User: The target is a Fur family transcriptional regulator from Streptomyces: MNERTTPVLLRDVMDRFGDLGGRVRDRLHAQRLRATPARIAVMAALTDAPGVDRRDLAPAPAAATRAVPGHLTVLGLQRAVAGLGVPLDGATVYRTVTTLQELGLVHHVAIRDRAARYGLSDPAHHHAVCAECGTLRSVPAQQLAHLLDAAAGLADLAPQECGALTLHGRCAACRTGAARPPRSAGAPVRRDG

The starting design is a 63-residue minibinder: MNYELITLFFLIPPGDDEDGEPVPVRVTLAVPKSQIRAERIEKFHRALAAQLREWIRRARRAR

Co-folded model of the target and the binder:
């Protein structure tokens, strides 16, 4: 008998998450997706993901910036949904985020390590990545909106989505360390040779 | 939709009188294909670099 997961009824998930569960269900239905327990649990876990310390990059607007959720790996999501009472195996989590990503509800960020991190696409935000340790923070779009709008206006461009700005730098901890120069940022895949 | 993803890279230096490390920035934009002109993209690149430099400078002063 395989005991890795216990079947979870949709009503139990909806009761567990309350208003958040309802909001997630409504967003899934707007995209013509069934509101399965896995989809609701993953969206709920991403809603609660730890956010970003806004002081690292720039003076932030008021408390609204604290509402931007952070990002989790598939393993982090698996742990988070299990802690919320909806245990899922990793394959189910991966398929779930892939489906949500295809419909624009979730996106991923590739970082120095090979584990992609997933987060909600709404509210709109940008990313800051430490080139040395791979720490990822969300930057609320409001913090950069004026800057991006001014540059787009000067260039006579109307970019459709401004949620893809990624700032690469060194976090405070890495700036105080005697770290060696970072290896090239980017692709997680390596080959011997 | 007829959009292309354009990736722009920046290395924002500190000012001549400032201490600090250059700040790398990567920006990906979804731009309508009808708006893709080398001159527009180059102008956006320069304008955004100027805005980022000022934004970073202000952030350093606020600390």
């Amino acid at each position: 008998m395989n005991e890795r997961t216990t079947p979870v009824l949709l009503r139990d998930v909806m009761d567990r998450f309350g208003d958040l569960g309802g909001r997630v269900r409504d967003r899934l239905h707007a995209q013509r997706l069934r509101a399965t327990p896995a989809r609701i649990a993953v969206m709920a876990a991403l809603t609660d993901a730890p956010g970003v310390d806004r002081r690292d990059l720039a003076p932030a607007p008021a408390a609204a910036t604290r509402a931007v959720p952070g990002h989790l790996t598939v393993l982090g999501l698996q742990r988070a949904v299990a802690g919320l009472g909806v245990p899922l195996d990793g394959a189910t989590v991966y398929r779930t985020v892939t489906t949500l990503q295809e419909l624009g509800l979730v996106h991923h960020v590739a970082i120095r390590d090979r584990a992609a991190r997933y987060g909600l696409s709404d509210p709109a935000h940008h990313h800051a990545v430490c080139a040395e340790c791979g720490t990822l923070r969300s930057v609320p779009a409001q913090q950069l909106a004026h800057l991006l709008d001014a540059a787009a206006g000067l260039a006579d461009l109307a970019p459709q989505e401004c949620g893809a700005l990624t700032l690469h730098g060194r976090c405070a901890a890495c700036r105080t360390g005697a770290a060696r120069p970072p290896r090239s940022a980017g692709a997680p895949v390596r080959r011997d040779g | 939709m007829n959009y292309e993803l354009i990736t722009l890279f920046f290395l924002i230096p500190p000012g001549d009188d400032e201490d600090g490390e250059p700040v790398p920035v990567r920006v990906t934009l979804a731009v309508p294909k009808s708006q893709i002109r080398a001159e527009r993209i180059e102008k956006f690149h320069r304008a955004l670099a100027a805005q980022l430099r000022e934004w970073i400078r202000r952030a350093r002063r606020a600390r």

How does it sit?

Advisor: It has no reliably predicted placement on the target. All structures and outcomes here are computed, not measured. Each round edits the running best, initially this design.

User: Should F44M/L52I, in the binder's helix, be avoided?

Advisor: Yes, predicted binding drops. Both positions stay hydrophobic, trading a ring for a flexible chain and leucine for its β-branched isomer. With no dependable pose, contacts cannot explain the loss.

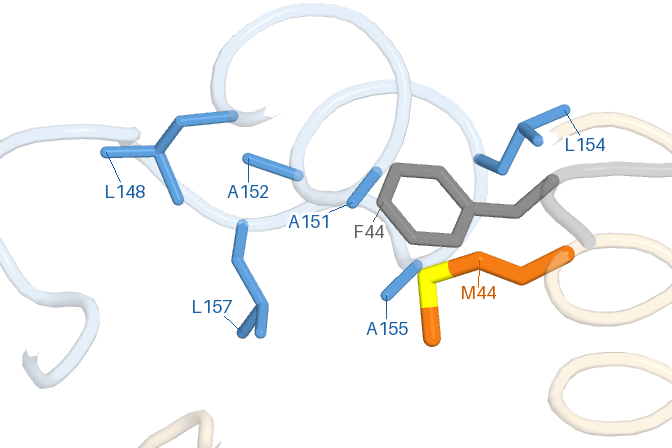
F44M near the target's L148, A151 and L157, with the old side chain gray, the new one orange and target residues blue. These views use one predicted model apiece and draw its polar contacts as dashes; the description keeps to bonds found in a majority of the models.

User: What is your best estimate for P24A/F44H: does it strengthen, weaken or preserve binding?

Advisor: Weakens, by this estimate. The binder's second strand loses a rigid proline and its helix gains a more polar ring, but the placement remains uncertain, as does the cause.

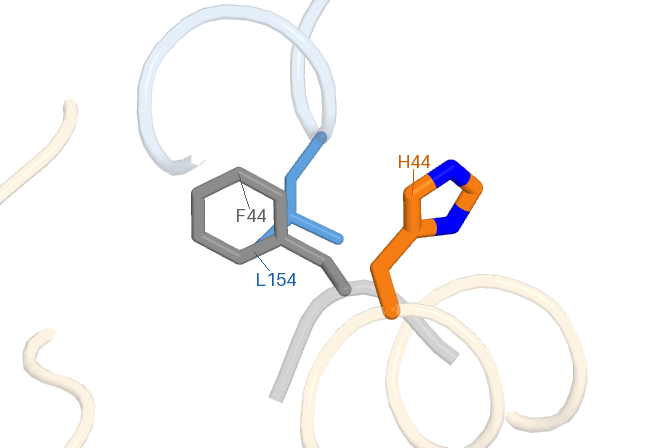
F44H near the target's L154, with the old binder overlaid on the new pose.

User: Verdict on L52D?

Advisor: Predicted to be detrimental. Aspartate puts charge in a hydrophobic position and is a poor helix former, which might matter, though there are no trustworthy contacts to consult.

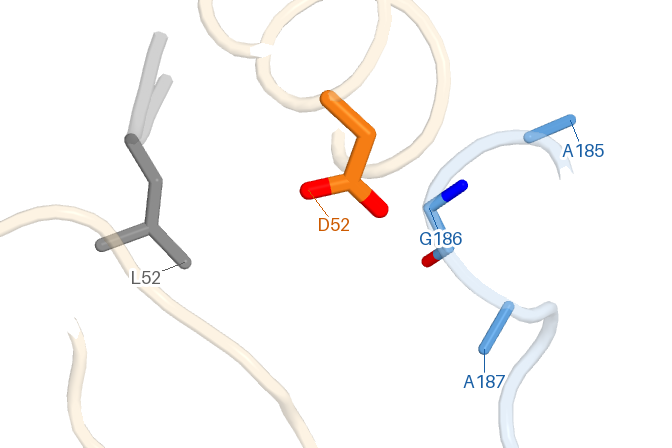
L52D near the target's A185, G186 and A187, with the old binder overlaid on the new pose.

User: What is the net effect of W55Q?

Advisor: Essentially none is predicted. A large aromatic in the helix becomes a polar amide, and the binder still finds no settled site.

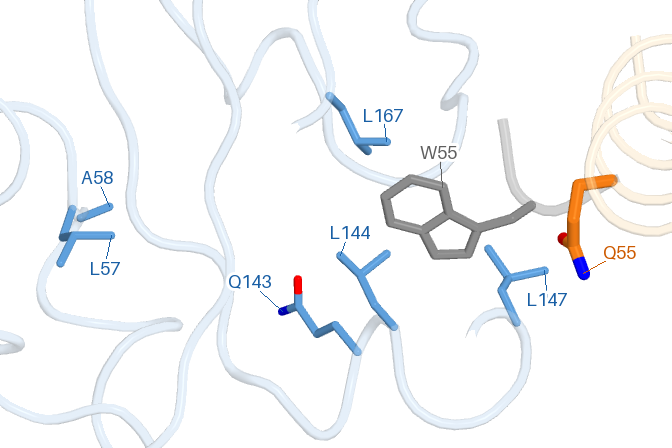
W55Q near the target's Q143, L144, L147 and L167.

User: Would R26L/R40V be a stronger or a weaker candidate?

Advisor: Neither; its predicted binding is about equivalent. Replacing arginines in the second strand and helix with hydrophobic residues leaves the pose unresolved. The starting design remains the running best.

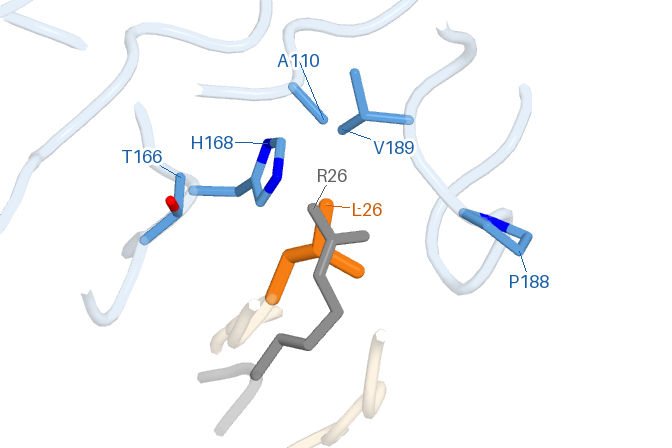
R26L near the target's T166 and H168.

User: Which direction does binding move with R26T?

Advisor: Sharply upward in the prediction, making this the running best. Where R26 had no definable contacts, T26 makes a backbone-to-backbone hydrogen bond with the target's T166 and also hydrogen-bonds to its H168. The binder's second strand now pairs with a target strand.

Threonine's β-branching favors strands, and its hydroxyl offers a short polar link. That plausibly explains the gain. Leucine has neither feature, although it was only tried alongside R40V.

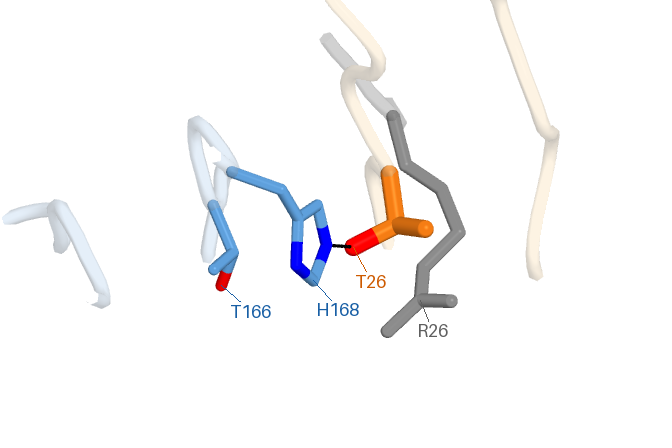
R26T with the target's T166 and H168.

User: Should Y3D/F44R be avoided?

Advisor: Yes, predicted binding falls steeply. Before, Y3 in the binder's first strand rests against the target's Q160, and F44 covers the target's A151, A152 and L157. Afterward, the pose is no longer reliable. Charged arginine probably suits that nonpolar patch poorly, but losing the tyrosine could also be responsible.

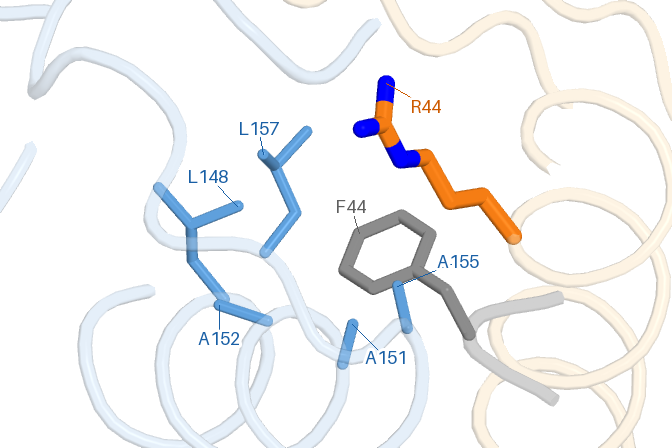
F44R near the target's A151, A152 and L157.

User: And your best estimate for A30L/R63Q?

Advisor: It strengthens predicted binding and becomes the running best. In the second strand, A30 touches the target's Q160 and shares a backbone hydrogen bond with it. L30 keeps both interactions and also reaches the target's E102 and C162, while the binder's T26 settles against the target's H168.

Terminal position 63 has no lasting target contact either way. Leucine filling spare room is the likelier explanation, though neither edit is tested alone.

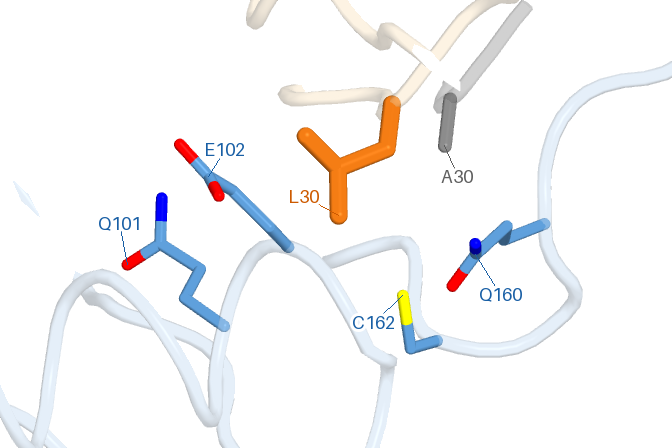
A30L with the target's E102, Q160 and C162.

User: Verdict on L29H/R60K?

Advisor: Strongly detrimental, as modelled. The binder's L29 lies against the target's P159. H29 instead contacts the target's C162 and L165, hydrogen-bonding to the C162 backbone, and the pose shifts. The helix gains contacts, but the binder's Y3 loses the target's Q160, and its P24 loses a backbone bond to the target's H168.

Helix position 60 makes no steady contact before or after. I infer that the polar ring disturbs the strand pairing, at a cost the new contacts cannot repay.

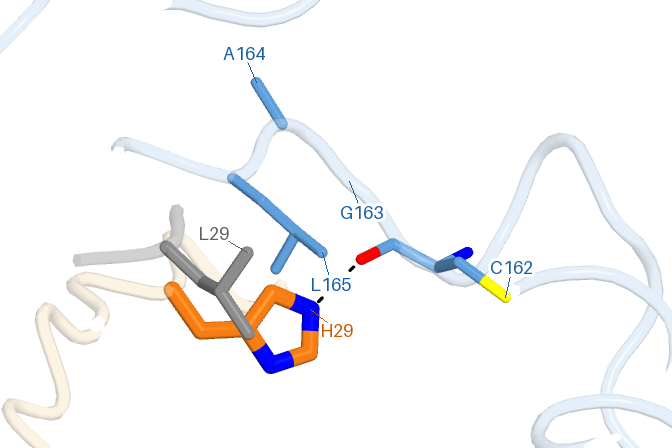
L29H with the target's C162 and L165, with the old binder overlaid on the new pose.

User: What is the net effect of L52I/R58H?

Advisor: A large predicted loss. The binder's L52 only grazes the target's L147 and L165, whereas I52 sits against L165. The binder's W55 gains the target's V139, and its T26 stops packing against the target's H168. Helix position 58 has no persistent contact in either form.

These changes do not explain so large a drop. Isoleucine may suit the helix less well, but the edits cannot be separated.

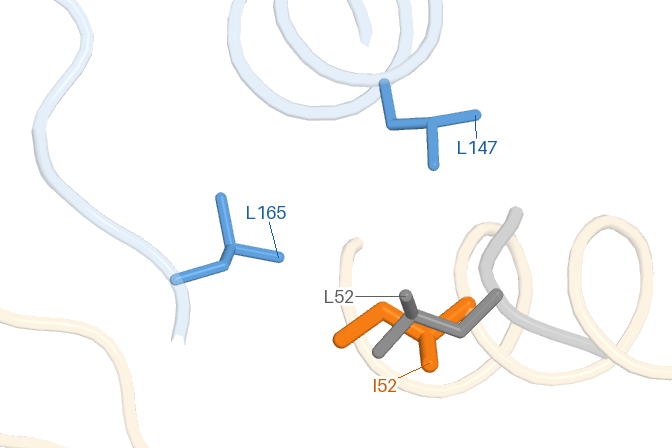
L52I with the target's L147 and L165.

User: Would P24G/L29V be stronger or weaker?

Advisor: Much weaker, the prediction suggests. G24 keeps the backbone bond to the target's H168 but lacks proline's ring to lean against it. V29 still touches the target's P159, as leucine does. The binder's helix gains contacts, while its L30 loses the target's C162 and its Y3 loses a hydrogen bond to the target's Q160. A flexible glycine and a shorter side chain may together loosen the paired strand.

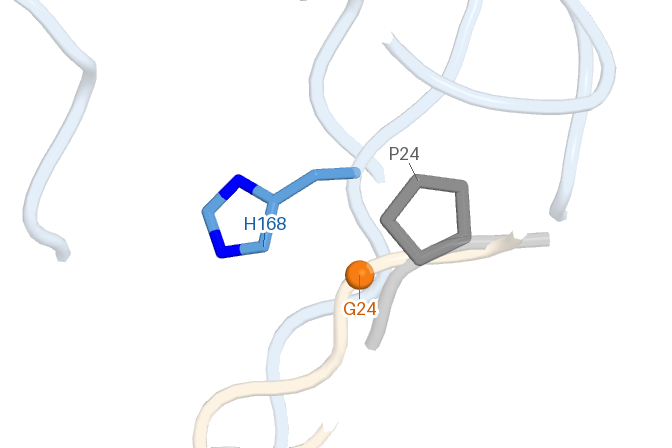
P24G with the target's H168.

User: Which direction does binding move with L5F/R61Y?

Advisor: Far downward, by prediction. In the first strand, L5 touches the target's H108, and F5 adds the target's Q101. Position 61, in the helix, gains no stable contact. However, the binder's T26 and L30 lose packing against the target's H168 and C162, respectively, and Y3's hydrogen bond goes. The bulkier ring might nudge the neighboring strand out of place, though R61Y could contribute.

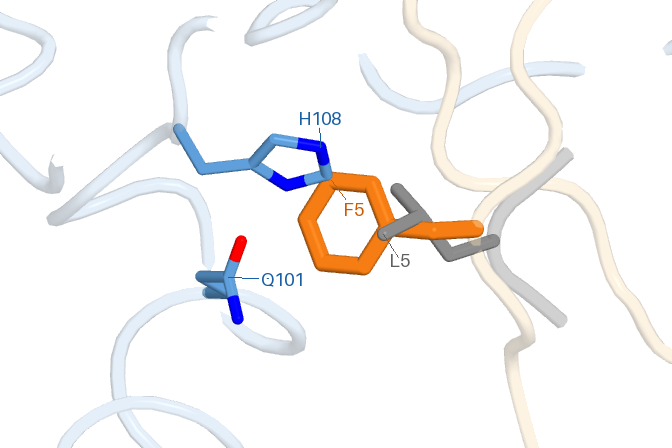
L5F with the target's Q101 and H108.

User: Should V27Y/I41L be avoided?

Advisor: No, it boosts predicted binding and becomes the running best. The binder's V27 reaches only the target's L165, while Y27 spreads across L148, G163, A164 and L165. In the helix, L41 merely brushes the target's L157, which I41 rests against. The binder's P32 and L52 gain the target's A158 and L165, respectively.

The broad ring probably fills a nonpolar space between the target's helix and strand, though its effect is not isolated. Y3's hydrogen bond and T26's packing disappear here too, as does the binder's L48 contact with the target's L147, so none seems essential.

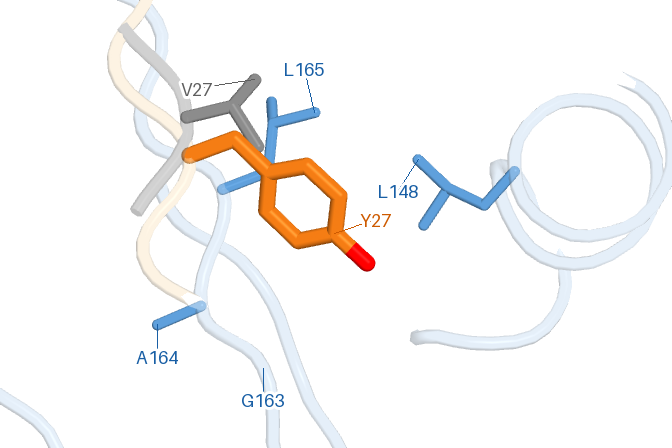
V27Y with the target's L148, G163, A164 and L165.

User: Your best estimate for M1S/F9P?

Advisor: It greatly weakens binding, by this estimate. Neither position holds a target contact before or after, yet the binder's T28, L30 and I56 lose the target's H108, C162 and L167, respectively. Proline lacks a backbone NH, so placing it in the first strand may distort the sheet supporting the interface.

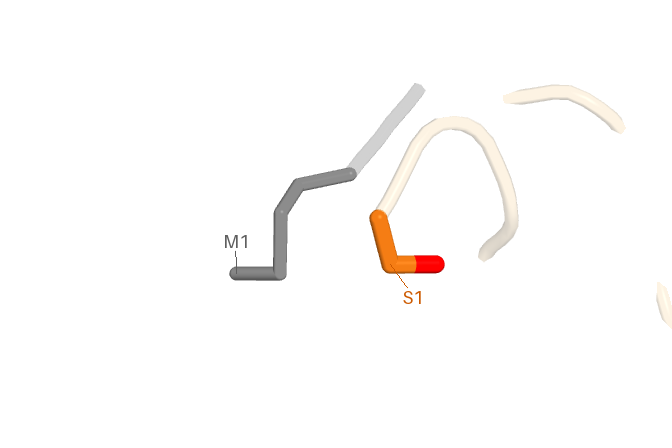
M1S, with the old binder overlaid on the new pose and no target residue close enough to draw.

User: Verdict on V25N/Y27I?

Advisor: Predicted to be highly detrimental. The binder's V25 contacts the target's L165 and L167. N25 keeps only L167, adding a hydrogen bond to the target's H168 backbone. I27 retains the target's L148 and L165 but gives up G163 and A164. The binder's P24 also loses its packing and backbone-to-backbone bond with H168, keeping a different hydrogen bond. Reduced nonpolar coverage and disturbed pairing probably both count.

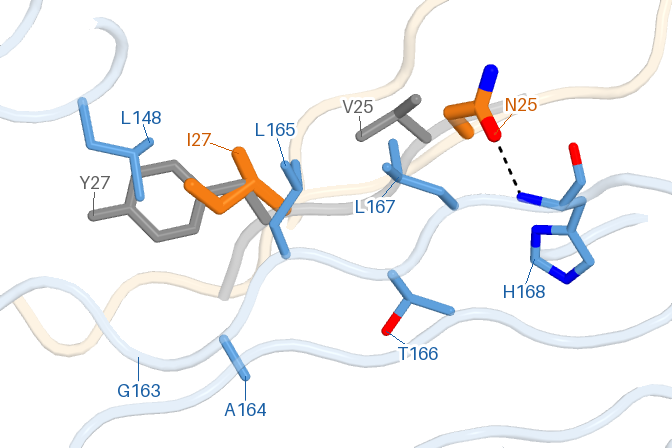
V25N/Y27I with the target's L148, L165, L167 and H168.

User: Which design is best overall?

Advisor: The one carrying R26T/V27Y/A30L/I41L/R63Q, with a confidently modelled interface and far better predicted binding than the start: MNYELITLFFLIPPGDDEDGEPVPVTYTLLVPKSQIRAERLEKFHRALAAQLREWIRRARRAQ

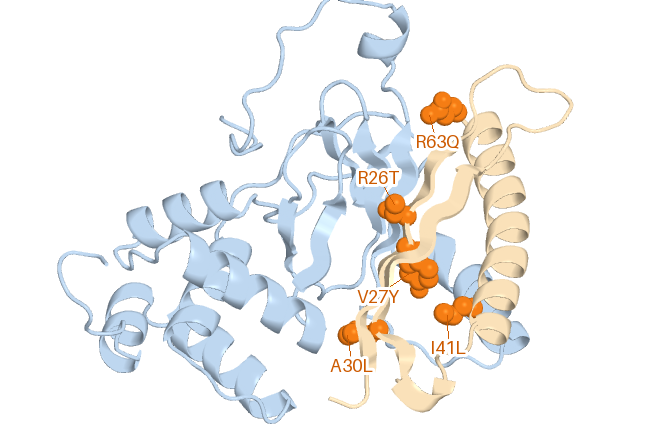
The final complex, with the target pale blue, the binder pale orange and side chains differing from the start as orange spheres.

User: What does this target want from a binder?

Advisor: The predictions favor strand pairing, with binder positions 24, 26, 28 and 30 bonding through their backbones to the target's H168, T166, A164 and Q160. Threonine at 26 has the clearest support. Around it, they favor proline at 24, valine at 25, a broad aromatic at 27, and leucines at 29 and 30.

Alongside, the binder's helix lays hydrophobic F44, L48, L52, W55 and I56 over the target's nonpolar helix and strand surface, including L147, L148, A151, L157, L165 and L167. At the edge, the binder's R40 forms a salt bridge with the target's D156.

Judging mostly from paired edits, the predictions disfavor polar or charged replacements at 25, 29 and 44, extra bulk at 5, isoleucine at 52, and glycine at 24 or proline at 9. An added contact appears to help only when the strand pairing and surrounding fit largely survive.